# Side-chain swaps in a minibinder against a ureidoglycine aminohydrolase cupin protein

The target was an (S)-ureidoglycine aminohydrolase cupin domain-containing protein from Actinomycetes. Its site spanned several strands and adjoining loops, mixing charged, polar and nonpolar side chains. All structures and binding effects described here were computed, not measured.

Target sequence: MSENEALASAKTGSETVSLRHVMANTVALPQPQSKPTSRTGQMESTLSLWEAGPHTSTGVWECEPGEFTAVRDTCTEVCQILSGTATVHGDDGTSVHLAAGSLLVLPIGWRGTWVIHETIRKTYVLVGAATEPEPIAEPH

The binder had 83 residues and three helices.

Starting sequence: NDPNAPAPQIAPQDKDEIAYMMRRALRRKRRGLRGRRQRRLERRLERALEQAQQFLRERPRASRRDRRFVALMVYLYNKYIKR

Structure prediction before any mutation:
């Protein structure tokens, strides 16, 4: 089956779905863009492989050396480092050094800082919370 | 320019942090906080929104969800933070 696009099936009333696949460690990522939350002006790139709702997704990400703050407000992130090195500092005072093979879980509610020493490439899976996050309300 | 390529998108982790910064900036402003920490947060948020807007301008195929997110954040920033 394959060719490919299972959603291209022509049969009415019968649909097939297909897997999605990339070679995460080597796939070409889109043109890099300035990371909006970087403290140091890092460039990053994201290739989304799959999304299921607003807070659940998987993909591949790359980011240059530098420093940025991070929060997981709407989802838990599970990610594995494919290449590069970084140190992650939690706001609770913990520190973890990351290198190829590291498996990291940033639970919903986590806050901290990433310091990237060598360009990181990682896979990520975001898993949304069972309850919807509080919407941003206008102040009055 | 591959028509089968996935639509460009803002990293979902970036959207989560932008929303967090906005929520925090609005809450602190309601409390009347205007010191160095508040000003730094507002400048970081402004820069993040400028980068997100540039991303969207450069990528017309970017998703409708990303456009709506950035539009909301820019609206809130202009109405309650900038002014």
């Amino acid at each position: 089956m394959s060719e490919n696009e299972a959603l291209a099936s022509a049969k009415t009333g019968s649909e097939t779905v297909s897997l999605r696949h990339v070679m995460a460690n080597t796939v070409a990522l889109p043109q890099p863009q300035s990371k909006p939350t970087s403290r140091t002006g890092q460039m990053e790139s994201t290739l989304s492989l799959w999304e299921a709702g607003p807070h659940t997704s998987t993909g591949v990400w790359e980011c240059e050396p530098g420093e940025f703050t991070a929060v997981r407000d709407t989802c838990t992130e599970v990610c594995q480092i494919l290449s590069g090195t970084a140190t992650v500092h939690g706001d609770d005072g913990t520190s973890v050094h990351l290198a190829a093979g590291s498996l990291l879980v940033l639970p919903i509610g986590w806050r901290g800082t990433w310091v990237i020493h060598e360009t990181i490439r990682k896979t990520y899976v975001l898993v949304g919370a069972a309850t919807e996050p509080e919407p941003i309300a206008e102040p009055h | 320019n591959d028509p089968n390529a996935p639509a460009p998108q803002i990293a979902p982790q970036d959207k989560d942090e932008i929303a967090y910064m906005m929520r925090r900036a609005l809450r602190r402003k309601r409390r009347g906080l205007r010191g160095r920490r508040q000003r730094r947060l507002e400048r970081r948020l402004e820069r993040a929104l400028e980068q997100a807007q540039q991303f969207l301008r450069e990528r017309p195929r970017a998703s409708r969800r990303d456009r709506r997110f950035v539009a909301l954040m820019v609206y809130l920033y202009n109405k309650y933070i900038k002014r």

Each round applied swaps to the template, the best design so far. Target residues are marked as such, and all others belong to the binder.

## Round 1: L26P + R59Y + Y75V

L26 in helix 1 rested on target P139. Loop residue R59 hydrogen-bonded to target Q33, and Y75 in helix 3 to target E138. Modeling suggested that the swaps greatly loosened binding, so the template stayed. The variant could not be placed reliably. Proline may have disrupted helix 1, though its effect was not isolated.

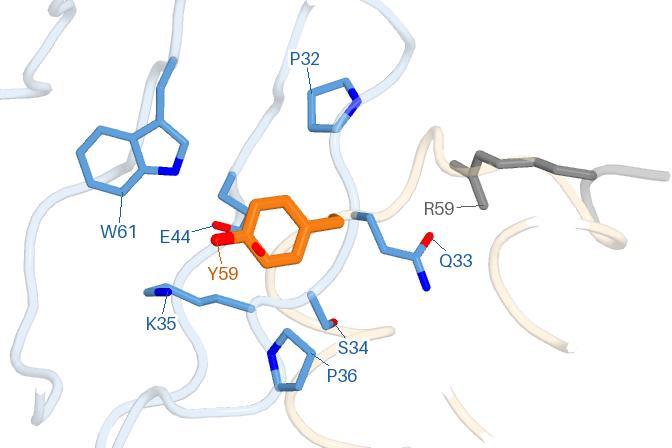
R59Y overlaid on the earlier pose near target Q33, K35 and P36, with the old side chain gray, the new one orange and target residues blue. In every panel, a dashed line is a polar contact in that particular model; the discussion ignores those that don't recur across predictions.

## Round 2: R23S + R30K + F55W

In helix 1, R23 formed a salt bridge with target D73 and hydrogen-bonded to the target E134 backbone, while R30 touched target P139. F55 in helix 2 lay against target Q33. The predicted consequence for binding was a loss. W55 kept its contact, but S23 and K30 held none. Serine, short and uncharged, probably could not replace the salt bridge.

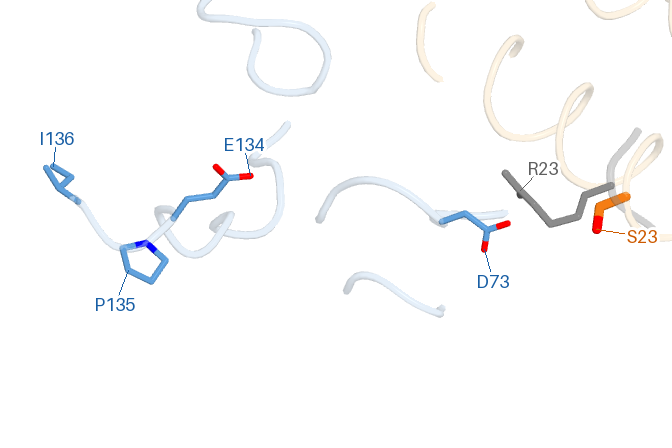
R23S near target D73, E134 and I136.

## Round 3: Q9Y + R30I + E58Y

Loop residue Q9 touched target S48 and hydrogen-bonded to target E51. R30 met target P139, and E58 in helix 2 had no lasting partner. The computed verdict was neutral, leaving the template unchanged. Y9 kept the hydrogen bond and added target T46, while I30 and Y58 sat free. Contacts lost along the target's C-terminal tail may have offset that addition.

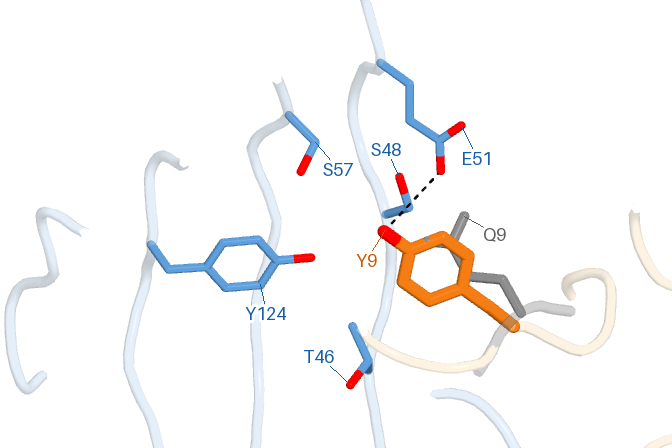
Q9Y beside target T46, S48 and E51.

## Round 4: Q9V + R40Q + F55R

Q9 contacted target S48 and E51, F55 met target Q33, and R40 in helix 2 had no steady contact. The variant's predicted binding was judged equivalent, and it was not kept. V9 only grazed target Q33, which R55 both leaned on and hydrogen-bonded to. Arginine's long side chain apparently could stand in for the ring.

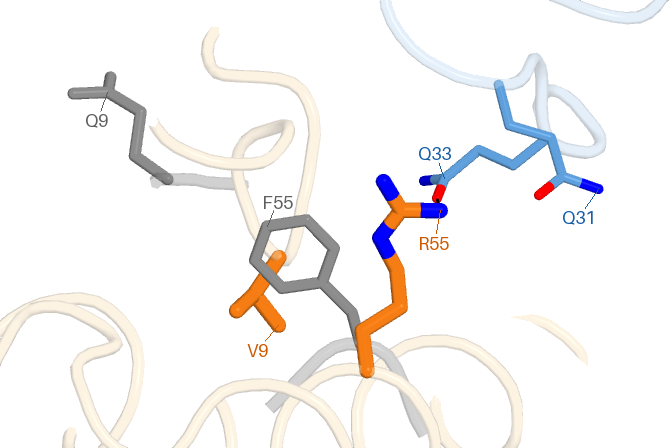
F55R and Q9V near target Q31 and Q33, with the old binder overlaid on the new pose.

## Round 5: Q13T + M73F + Y80T

Q13 in helix 1 touched target R72 and hydrogen-bonded to target E77. In helix 3, M73 met target I136, and Y80 met target E138 and P139. With these swaps included, the binder was expected to underperform the template. The pose shifted, and F73 and T80 disengaged. T13 touched target R72 and L126 but was probably too short to keep the hydrogen bond.

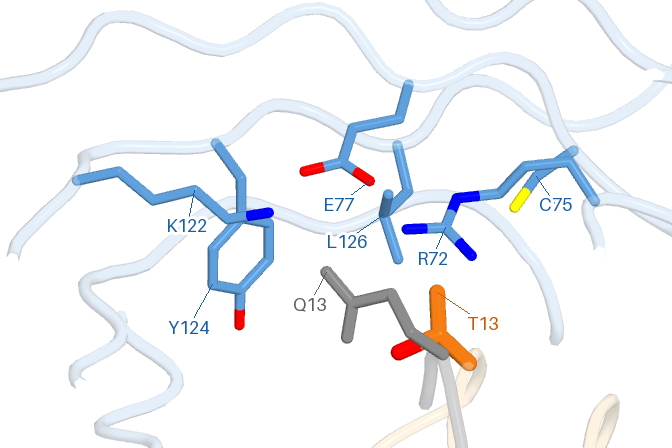
Q13T among target R72, E77 and L126.

## Round 6: Q13V + L26Y + Y80F

Q13 and Y80 hydrogen-bonded to target E77 and E138 respectively, and L26 touched target P139. The modeled complex suggested looser binding. The binder adopted a different pose, in which none of the new residues held a contact. Removing two hydrogen-bonding groups may have unsettled the original arrangement.

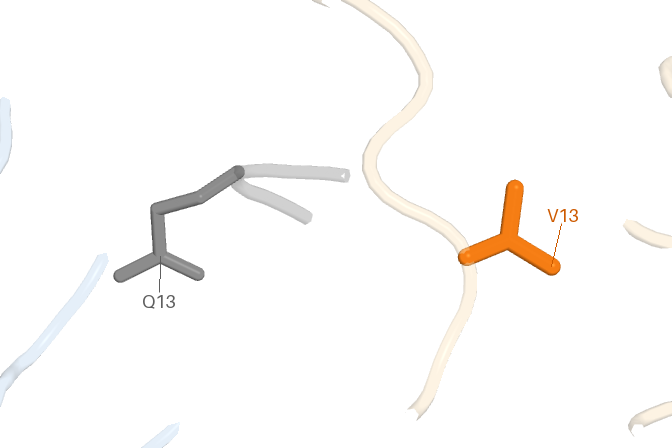
Q13V, with the old binder overlaid on the new pose and no target residues drawn.

## Round 7: A52L + L72R

Neither A52 in helix 2 nor L72 in helix 3 touched the target steadily. The predicted effect on complex formation was a large gain, and this variant became the template. L52 reached target P36, and I18 settled against target P36 and T37. Binder R72 formed a salt bridge with target E138 and hydrogen-bonded to the target I136 backbone. Both covering the nonpolar proline and pairing the charges plausibly helped, but their shares could not be separated.

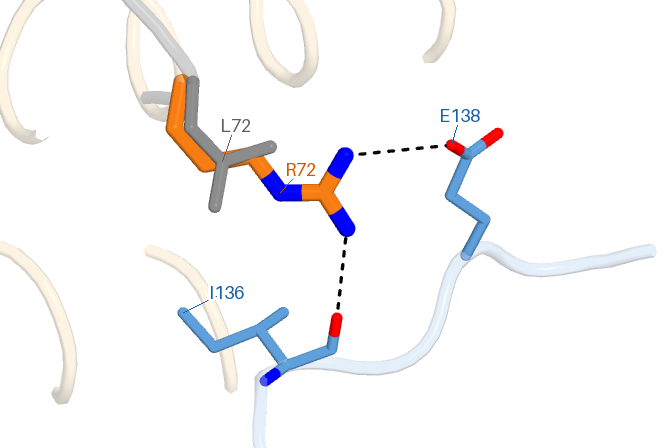
L72R beside target I136 and E138.

## Round 8: D14A + R44M

D14 in helix 1 formed a salt bridge with target K35 and hydrogen-bonded to target T37, though it sat near the like-charged target E44. R44 in helix 2 hydrogen-bonded to target T69 and the target T37 backbone. Against the template, computed binding was judged worse. A14 kept only target P36, and M44 disengaged. E17 picked up target K35 but lost its bond to target T69, apparently an incomplete compensation.

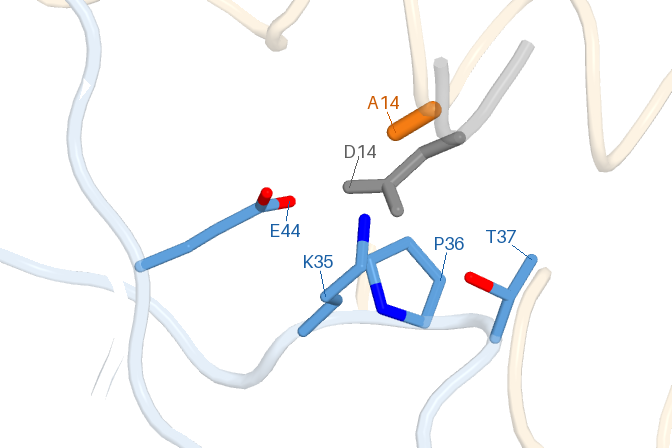
D14A near target K35, P36, T37 and E44.

## Round 9: D14Q + R44N + R65H

D14 paired with target K35, R44 bonded to target T37 and T69, and R65 in helix 3 paired with target E51. Carrying these swaps, the binder was predicted to fall far short of the template. The pose shifted, with Q14 and N44 only brushing target P36 and H65 resting on target P54. Losing two salt bridges together was a likely cause.

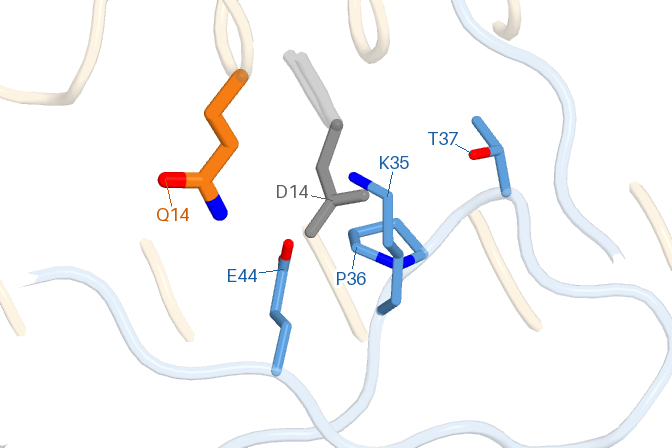
D14Q near target K35, P36, T37 and E44.

## Round 10: Q13I + R23M + F55L

In this template Q13 hydrogen-bonded to target K35 and touched target F68 and A70. R23 paired with target D73, and F55 lay on target Q33. Modeling pointed to much looser binding. No trustworthy pose emerged, so contacts could not explain the result, though two polar anchors had become nonpolar.

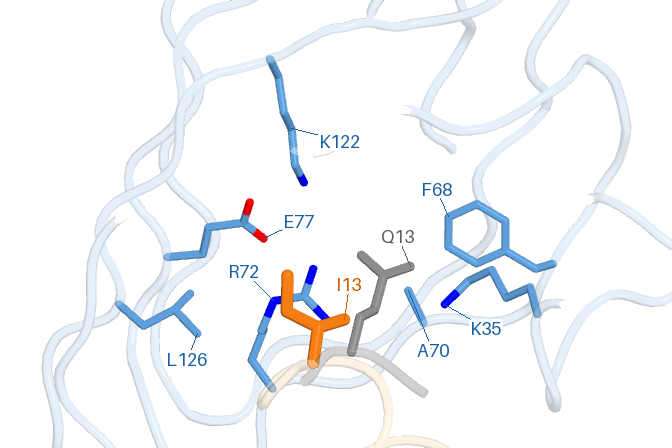
Q13I among target K35, F68, A70 and R72.

## Round 11: R24K + E58Q + R59N

R24 in helix 1 and E58 lacked steady contacts, while R59 skimmed target Q31, P32 and Q33. The predicted consequence was a gain, and all three swaps entered the template. N59 hydrogen-bonded to target Q33, Q58 grazed it, and P8 gained target P30 and Q33. The compact amide may have suited this loop, and the new contacts seemingly outweighed placing K24 near the positive target R111.

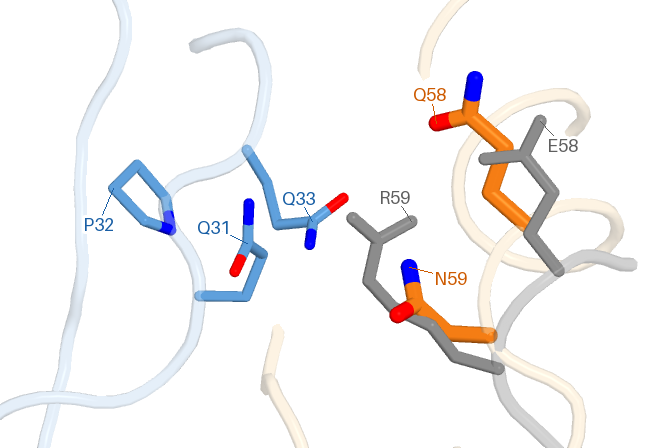
R59N and E58Q beside target Q31, P32 and Q33.

## Round 12: E17V + R30M

E17 in helix 1 lay against target T37, A70 and V71 and hydrogen-bonded to target T69. R30 brushed target A137 and P139. The modeled verdict was neutral, and the template stood. V17 lost target T69 but kept the rest, while M30 rested on target P139. A new hydrogen bond from D14 to target T37 may have helped compensate.

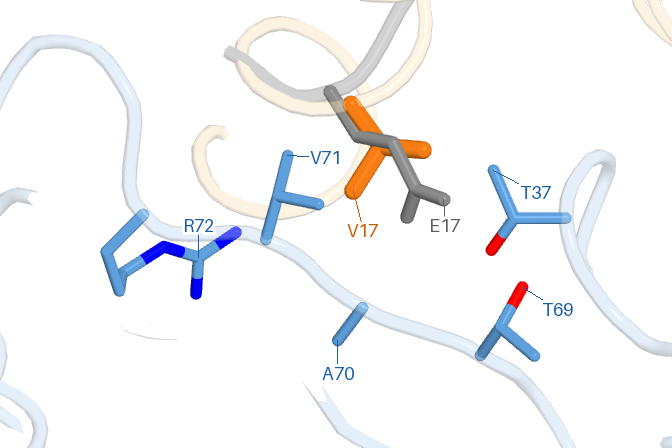
E17V among target T37, T69, A70 and V71.

## Round 13: A11S + D14L + R44G

Loop residue A11 grazed target E44, T46 and W61. D14 paired with target K35, and R44 bonded to target T69. The variant's predicted binding was judged far worse. S11 touched target T46 and L14 touched target P36, but the salt bridge vanished, as did the bonds from positions 17 and 44 to target T69. Glycine may also have destabilized helix 2.

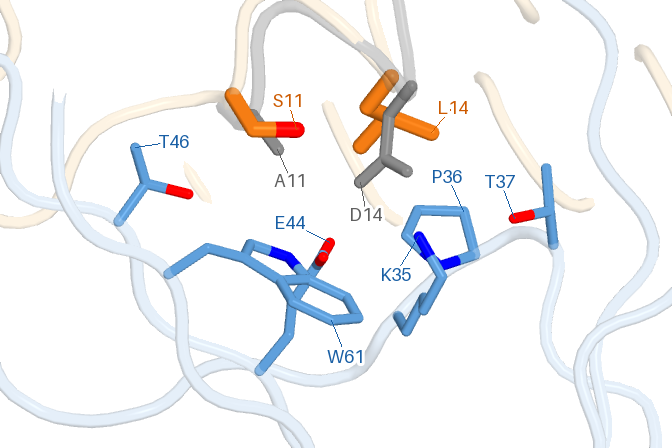
D14L and A11S near target K35, P36 and T46.

## Round 14: P12F + L26F + F55T

P12, early in helix 1, sat on target Y124 and L126. L26 touched target P139, and F55 touched target Q33. With these swaps present, the binder was expected to trail the template. F12 contacted target H55, C75 and L126 but left target Y124, while F26 and T55 kept their partners. Binder R72 lost its salt bridge. Phenylalanine may have been too bulky for the proline's seat.

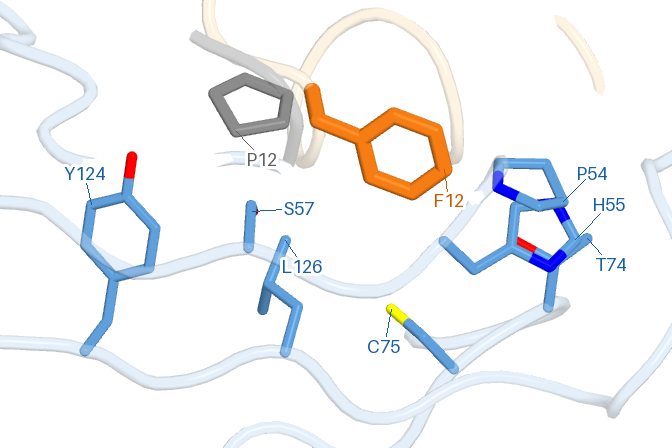
P12F among target H55, C75, Y124 and L126.

## Round 15: A11S + D16E + L26A

D16 in helix 1 hydrogen-bonded to the backbone of target D73 and T74, and to that threonine's side chain. A11 skimmed target T46, and L26 met target P139. The computed consequence was essentially no difference, and the swaps were set aside. E16 preserved the hydrogen bonds, S11 touched target T46, and A26 merely brushed target I136. Either acid seemed able to hold this target loop.

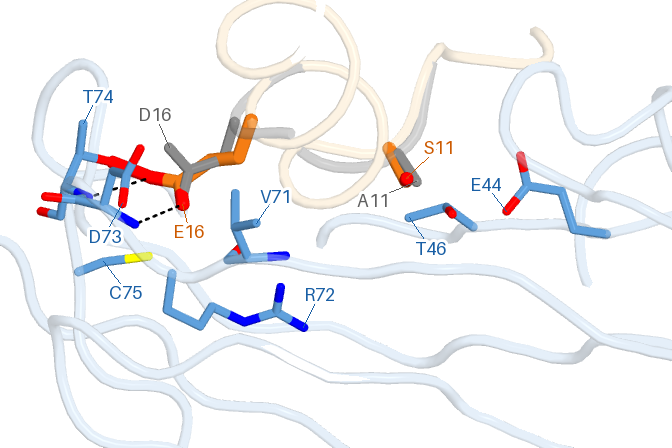
D16E and A11S near target T46, D73 and T74.

## Round 16: D16E + R44Q

D16 held target D73 and T74, and R44 bonded to target T69. The predicted verdict was neutral, so the template remained. E16 again kept the loop's hydrogen bonds, while Q44 had no lasting contact. R44 therefore looked replaceable, which suggested, without proving, that removing D14 contributed to the losses in rounds 8, 9 and 13.

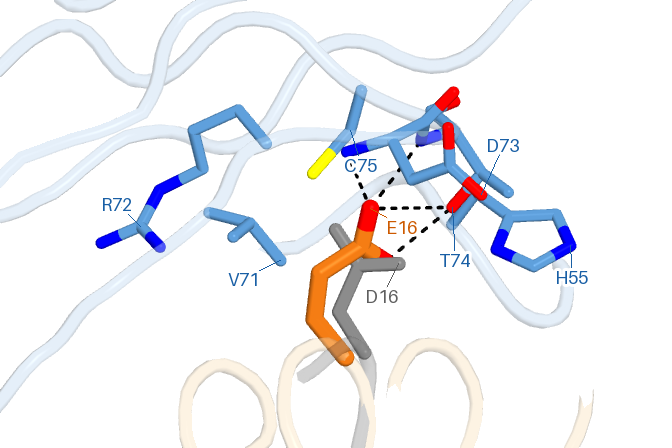
D16E beside target D73, T74 and C75.

## Round 17: P8I + A11L + F55G

Loop residue P8 lay on target P30 and Q33, A11 grazed target T46, and F55 met target Q33. The modeled complex suggested much looser binding. L11 reached target T46 and Y124, but I8 and G55 disengaged, and P6 and Q9 lost contacts. The binder's N-terminal loop was probably displaced, and glycine may have weakened helix 2.

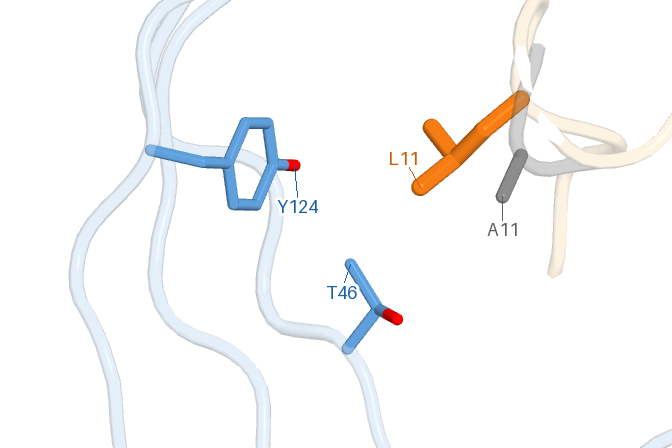
A11L near target T46 and Y124, with the old binder overlaid on the new pose.

## Round 18: A48W + Q51I + Y80I

A48 and Q51 in helix 2 both touched target P36, while Y80 contacted target E138 and P139. The predicted effect was a gain, and the swaps were kept. W48 covered target P36 and T37 and hydrogen-bonded to the proline's backbone. I51 lay on target S34 and P36, and D16 gained a salt bridge with target R72. Fuller packing around the proline likely helped outweigh the loss of target E138 by both I80 and binder R72.

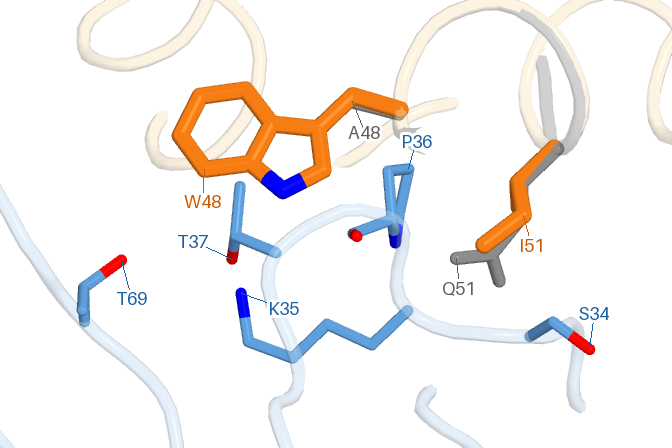
Q51I and A48W near target S34, P36 and T37.

## The final design

The round 18 variant was the best overall, with predicted binding far better than the start and a confidently modeled interface. It carried R24K + A48W + Q51I + A52L + E58Q + R59N + L72R + Y80I.

Final sequence: NDPNAPAPQIAPQDKDEIAYMMRKALRRKRRGLRGRRQRRLERRLERWLEILQQFLRQNPRASRRDRRFVARMVYLYNKIIKR

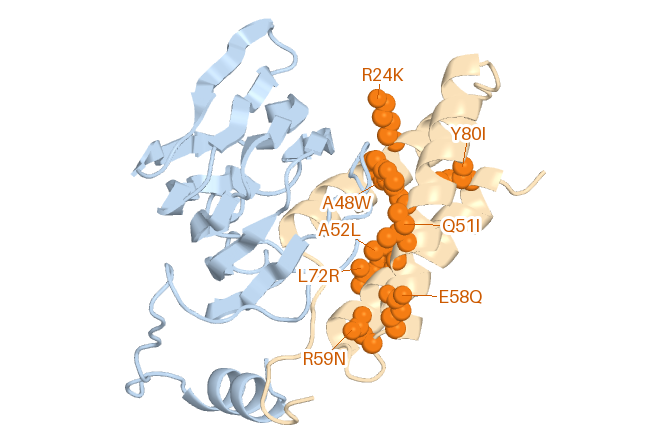
The final complex, with the target pale blue, the binder pale orange and side chains that differ from the start as orange spheres.

## What this target wants from a binder

Swaps always came in groups, so preferences at single positions remained inferences. The predictions favored large nonpolar side chains around target P36, supplied by W48, I51 and L52 alongside I18. At target Q33 they favored a hydrogen-bonding N59 beside F55, where arginine also appeared tolerable. Binder R72 arrived with a large gain, but its salt bridge did not persist.

Along helix 1, the models favored compact P12 on target Y124 and L126, polar Q13 near target E77, acidic D14 against target K35, either acid at position 16, and basic R23 against target D73. Y20 bonded to target R111 but was never varied. Positions 9, 17, 30 and 80 accepted some change.

The predictions argued against stripping the polar groups of Q13, D14 or R23, putting glycine or proline within the helices, and trading P8 or P12 for bulkier side chains.